Substitutions in a minibinder against a NarL/FixJ family response regulator

The target is a DNA-binding NarL/FixJ family response regulator.

Target sequence: MTKVLIVDDDAYVRNSLRTILGSQGIDVVGEADDGDQVPEKIARHRPDVVLIDLQMARVGGEEAIRRNADRPEAPRFVALTNFGSEDAVMRVLRAGAAGFLSKDDDPMTLAAHLNAVAEGGAALSSGAASAVIRRSAPTRHTKVTTARTQLAQLTDREREVAALVAGHTNDQIGRRLNMSPNTVKAHVKNATTKLDLVSRAELAVVVALASIDA

Starting minibinder: SEPEETLNDLFEKVSIKDLRKVYLKEIGESADNLSREEIKENLIKWGKEKYGKNAYIQLQAKIIFVPKSQ

Every structure and outcome here reflects how a predictive model sees the interface, and none comes from a laboratory measurement.

The first variant puts lysine in place of Leu34, a binder loop residue with no steady contact with the target. It is expected to bind about as well as the start. The lysine makes no lasting contact either, which probably explains the indifference, and the starting sequence remains the working design.

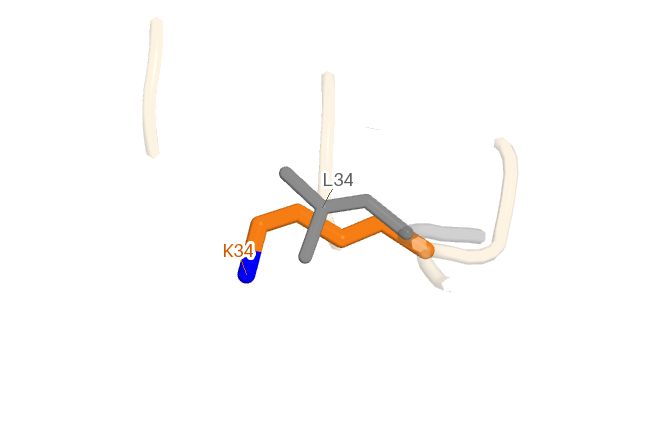
Lysine (orange) in place of binder Leu34 (gray), with no target residue, otherwise blue, near enough to draw. These views use one predicted model apiece and draw its polar contacts as dashes; the text follows the consensus of the predictions, so the two can differ.

Next come leucine in place of Pro3, alanine in place of Thr6 and glutamate in place of Tyr56. On the binder's first helix, Pro3 touches target Thr19, while Thr6 lies against target Ser16 and hydrogen-bonds to Thr19. Tyr56, on the fourth helix, has no steady target partner. This variant is expected to be a much weaker binder and is dropped. It cannot be placed reliably on the target. Losing the threonine hydroxyl may matter, but the three effects cannot be separated.

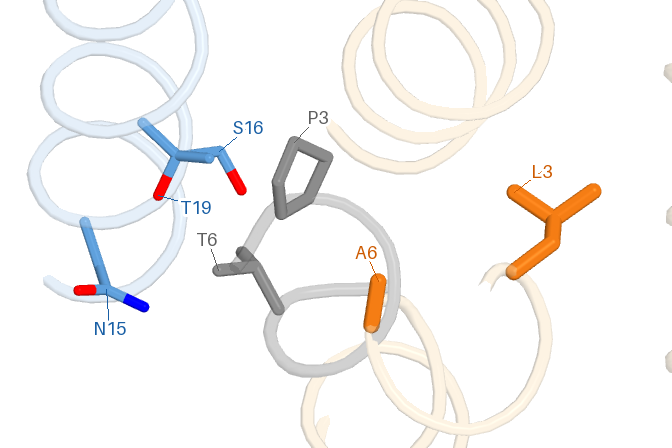
Alanine in place of Thr6 and leucine in place of Pro3, overlaid on the earlier pose beside target Asn15, Ser16 and Thr19.

Another variant has serine in place of Glu2, leucine in place of Val14 and valine in place of Gln58. Glu2, in the first helix, and Val14, in a loop, only graze target Thr19 and Tyr12, respectively. Gln58, in the fourth helix, hydrogen-bonds to target Asp106 and rests on Pro107. A far weaker binder is expected, so none is kept. No convincing complex emerges. Valine's inability to hydrogen-bond to the aspartate is a plausible cause, though untested alone.

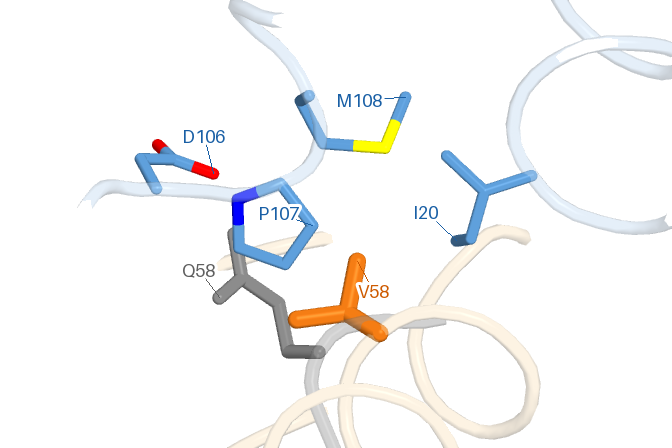
Valine in place of Gln58, near target Asp106, Pro107 and Met108.

Leucine in place of Pro3 returns, now with lysine in place of Gln58 and tryptophan in place of Ala61. Pro3 meets target Thr19, Gln58 meets Asp106 and Pro107, and Ala61, a turn further along the fourth helix, touches only Pro107. The result is expected to be a much stronger binder and becomes the working design.

Trp61 spreads across target Leu80, Lys103, Pro107 and Leu110 and hydrogen-bonds to the backbone of Lys103 and Asp105. Lys58 forms a salt bridge with target Asp106 while staying against Pro107, and Leu3 reaches target Thr19, Ile20 and Ser23. Elsewhere, binder Gln60 gains a hydrogen bond to target Thr19, and binder Lys13 a backbone hydrogen bond with target Tyr12. Binder Thr6 picks up target Asn15 but loses its hydrogen bond to Thr19, and binder Lys25 loses its salt bridge to target Asp104. Tryptophan seems to fill a largely nonpolar hollow that alanine leaves empty, but the gain belongs to the three substitutions together.

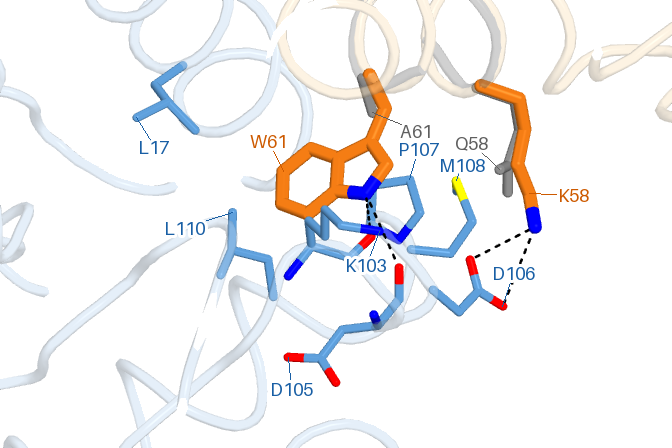
Tryptophan in place of Ala61 and lysine in place of Gln58, with target Lys103, Asp105, Asp106, Pro107 and Leu110.

The following variant carries arginine in place of Leu3, tyrosine in place of Phe65 and threonine in place of Ser69. Leu3 lies along target Thr19, Ile20 and Ser23. Phe65, in the fourth helix, contacts target Val13, Leu80 and Lys103, and the loop residue Ser69 also touches Lys103. This combination is expected to bind much more weakly and is set aside. Its position on the target is uncertain. Arginine's charge and tyrosine's hydroxyl both bring polarity to nonpolar contacts, and either could be responsible.

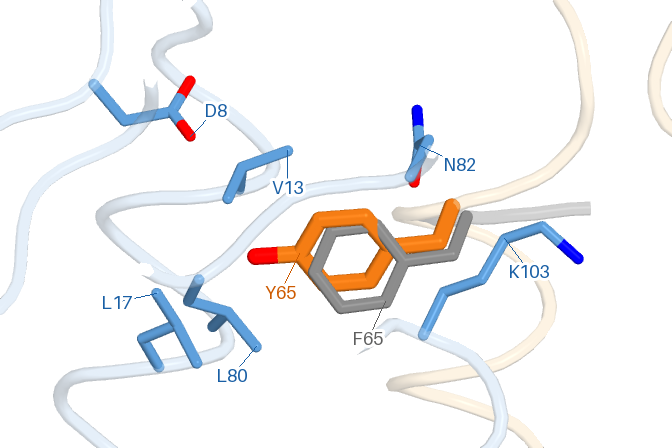
Tyrosine in place of Phe65, overlaid on the earlier pose among target Val13, Leu80, Asn82 and Lys103.

Asparagine in place of Thr6 alters a residue that now sits against target Asn15 and Thr19. The expectation is a far weaker binder, and threonine stays. There is no dependable model of the new contacts. Asparagine lacks threonine's methyl group and is generally a poor helix former, so it may suit this helix-to-helix contact badly.

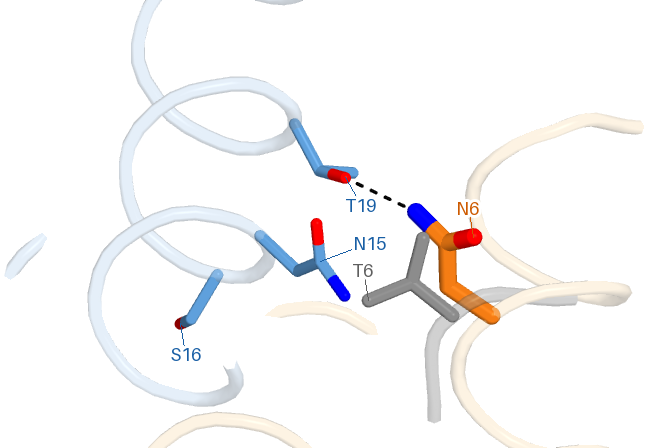
Asparagine in place of Thr6, beside target Asn15, Ser16 and Thr19.

On the fourth helix, lysine goes in place of Ile64, which nestles against target Val13 and Ser16. This too is expected to be a much weaker binder, and it is discarded. The prediction finds no clear docking arrangement, perhaps because a long, charged side chain is costly to bury where a compact hydrocarbon fits.

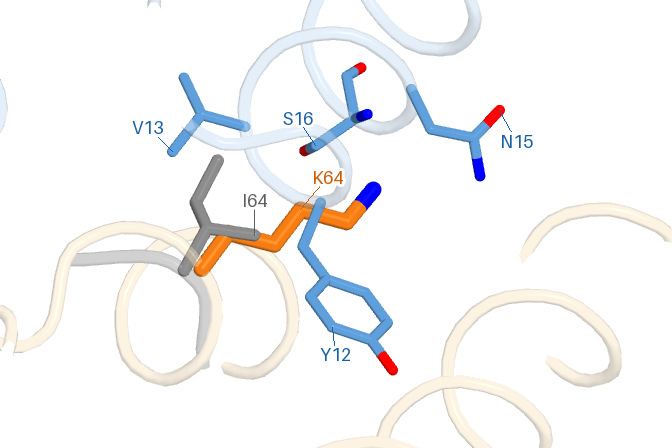
Lysine in place of Ile64, near target Tyr12, Val13 and Ser16.

Valine in place of Ile64 comes with alanine in place of Glu2 and arginine in place of Lys68. Ile64 contacts target Val13 and Ser16, Glu2 now leans on target Thr19, and Lys68, in the binder's tail, forms a salt bridge with target Asp10. A weaker binder is expected, leaving the working design unchanged. Val64 touches target Tyr12 and Val13 but no longer Ser16, Ala2 scarcely reaches Thr19, and binder Thr6 loses its packing against Thr19. Arg68 keeps the salt bridge and adds a backbone hydrogen bond with target Asn82. Thinner packing along the target helix may outweigh that addition.

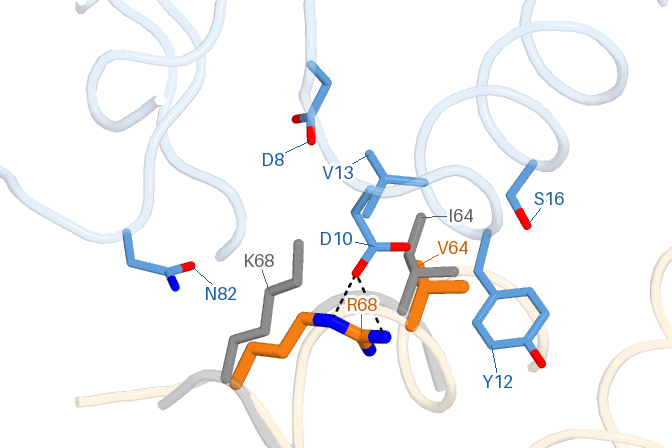
Arginine in place of Lys68 and valine in place of Ile64, with target Asp10, Tyr12, Val13, Ser16 and Asn82.

Phenylalanine in place of Ile64 brings an aromatic ring to the same contact with target Val13 and Ser16. The variant is expected to be a far weaker binder, so isoleucine remains. No trustworthy complex is predicted. Being nonpolar is apparently insufficient here, and the ring is probably too bulky.

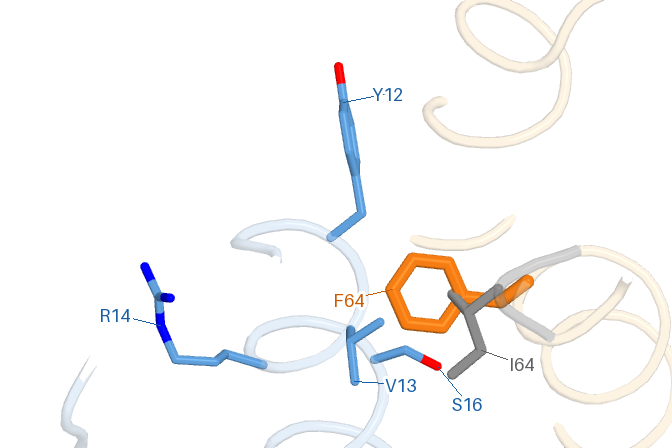
Phenylalanine in place of Ile64, near target Tyr12, Val13 and Ser16.

Valine in place of Ile57 shortens a fourth-helix side chain lodged among target Ile20, Pro107 and Met108. It is expected to give a weaker binder and is not carried forward. Valine touches the same three residues, so the contacts alone do not explain the loss. With one carbon fewer, it may fill the space less snugly.

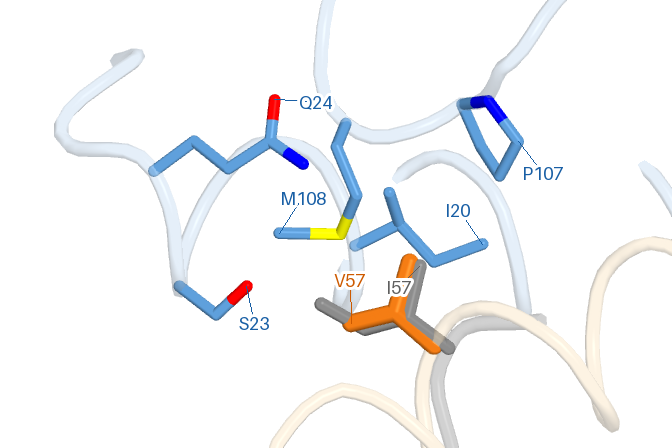
Valine in place of Ile57, among target Ile20, Pro107 and Met108.

Tryptophan in place of Ile57 enlarges the side chain facing those same three target residues. Here a much weaker binder is expected, and isoleucine is again retained. The binder has no well-defined placement, which suggests that the site cannot accommodate an indole without pushing the proteins apart.

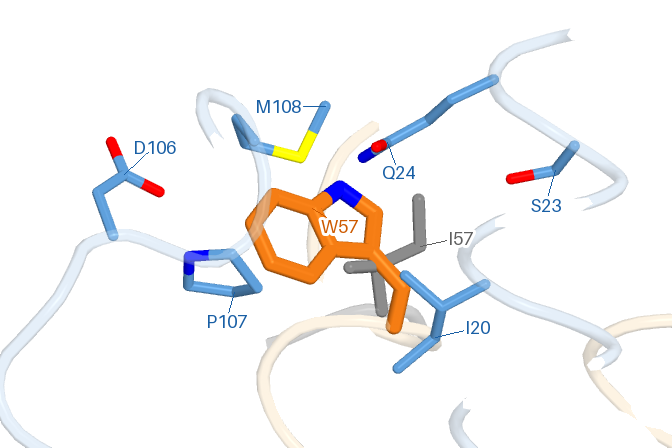
Tryptophan in place of Ile57, overlaid on the earlier pose near target Ile20, Pro107 and Met108.

Isoleucine in place of Gln60 removes a fourth-helix amide that lies against target Ser16 and hydrogen-bonds to both Ser16 and Thr19. This variant is expected to be a stronger binder and takes over as the working design. Ile60 contacts target Ser16 and Ile20, and binder Thr6 recovers its hydrogen bond to target Thr19 while letting go of Asn15. Binder Lys13 loses its backbone hydrogen bond with target Tyr12, and binder Lys68 its packing against target Asp10. Covering the target's Ile20 is probably worth more than glutamine's hydrogen bonds, which must compete with water.

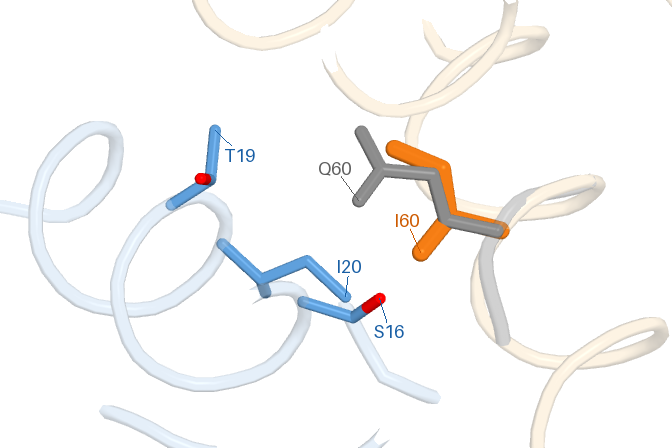
Isoleucine in place of Gln60, beside target Ser16, Thr19 and Ile20.

In the binder's third helix, phenylalanine goes in place of Tyr51, which has no consistent contact with the target. Expected binding is essentially unchanged, and tyrosine is kept. Phenylalanine finds no steady partner either, so the hydroxyl seems unimportant to the interface.

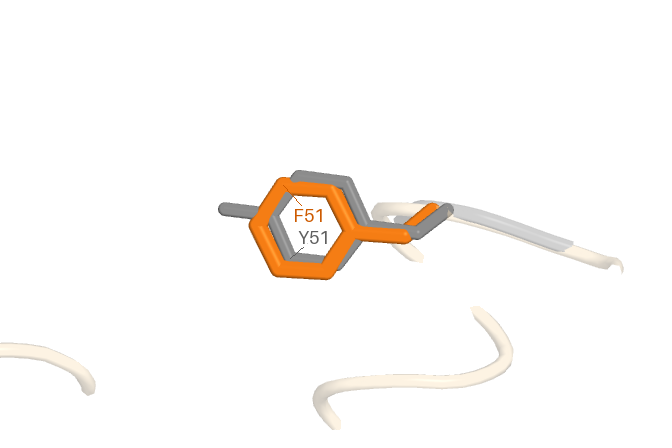
Phenylalanine in place of Tyr51, with no target residue near enough to draw.

Leucine in place of Trp61 changes the residue that spans target Leu80, Lys103, Pro107 and Leu110 and bonds to the backbone of Lys103 and Asp105. The variant is expected to be a much weaker binder and is rejected. It yields no reliable bound structure. Leucine offers less surface and no side-chain hydrogen-bond donor, and either loss could matter. This single substitution supports a major role for the tryptophan itself.

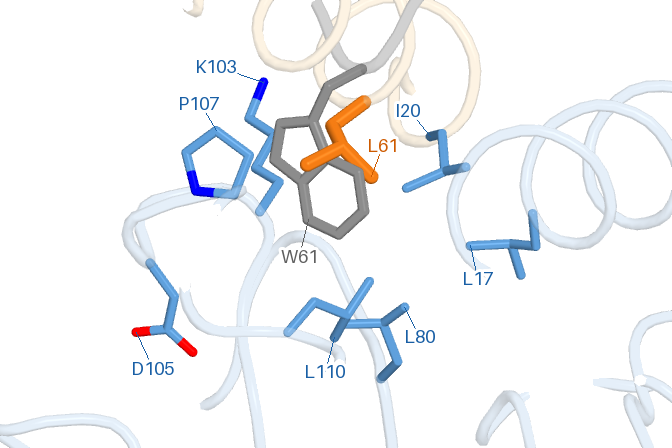
Leucine in place of Trp61, with target Leu80, Lys103, Asp105, Pro107 and Leu110.

Along the first helix, a variant combines alanine in place of Leu3, glutamine in place of Thr6 and tyrosine in place of Lys13. Leu3 covers target Thr19, Ile20 and Ser23, Thr6 touches target Ser16 and hydrogen-bonds to Thr19, and Lys13 rests on target Tyr12. Together they are expected to make a weaker binder, and none is adopted. Ala3 only brushes Thr19. Gln6 contacts target Asn15, Ser16 and Thr19, with its hydrogen bond going to Ser16, and Tyr13 stays against target Tyr12. The lost leucine packing is the likeliest cost, although it is not isolated.

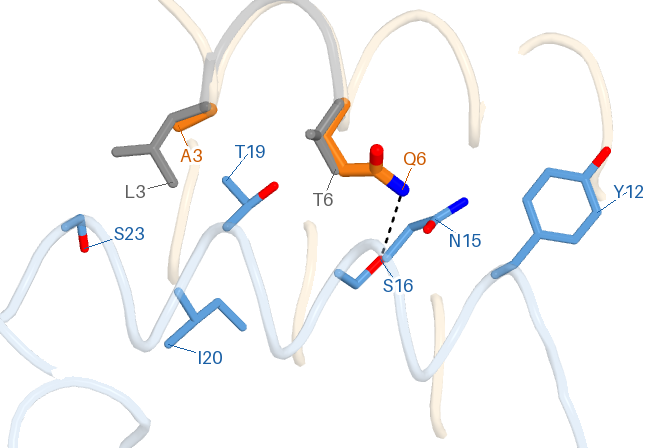
Glutamine in place of Thr6 and alanine in place of Leu3, along target Asn15, Ser16, Thr19, Ile20 and Ser23.

The best design overall carries leucine in place of Pro3, lysine in place of Gln58, isoleucine in place of Gln60 and tryptophan in place of Ala61. It is expected to be a much stronger binder than the start, and its interface is predicted with confidence.

Final sequence: SELEETLNDLFEKVSIKDLRKVYLKEIGESADNLSREEIKENLIKWGKEKYGKNAYIKLIWKIIFVPKSQ

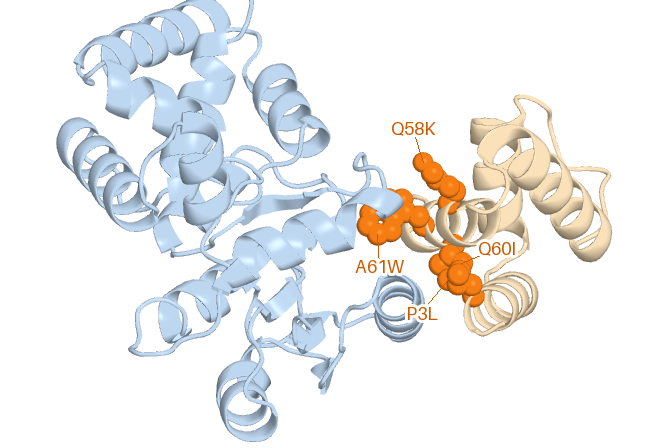
The final complex, with the target pale blue, the binder pale orange and the side chains that differ from the start as orange spheres.

Against this target, the predictions favor a fourth helix with closely fitted nonpolar side chains. Binder position 61 prefers tryptophan, which reaches target Leu80, Pro107 and Leu110 while bonding to the neighboring loop backbone. Isoleucine suits position 57 against target Ile20, Pro107 and Met108, position 60 against Ser16 and Ile20, and position 64 against Val13 and Ser16. On the first helix, threonine is favored at position 6, beside target Thr19. Leucine at 3, lysine at 58 opposite target Asp106, and phenylalanine at 65 also belong to the favored interface, though their support comes only from combined substitutions.

The predictions disfavor lysine or phenylalanine at 64, either valine or tryptophan at 57, shrinking 61 to leucine, and asparagine at 6, while the substitutions away from the interface, at 34 and 51, make little difference. Broadly, they reward matching each side chain to the space available, even where that means trading hydrogen bonds for nonpolar contact.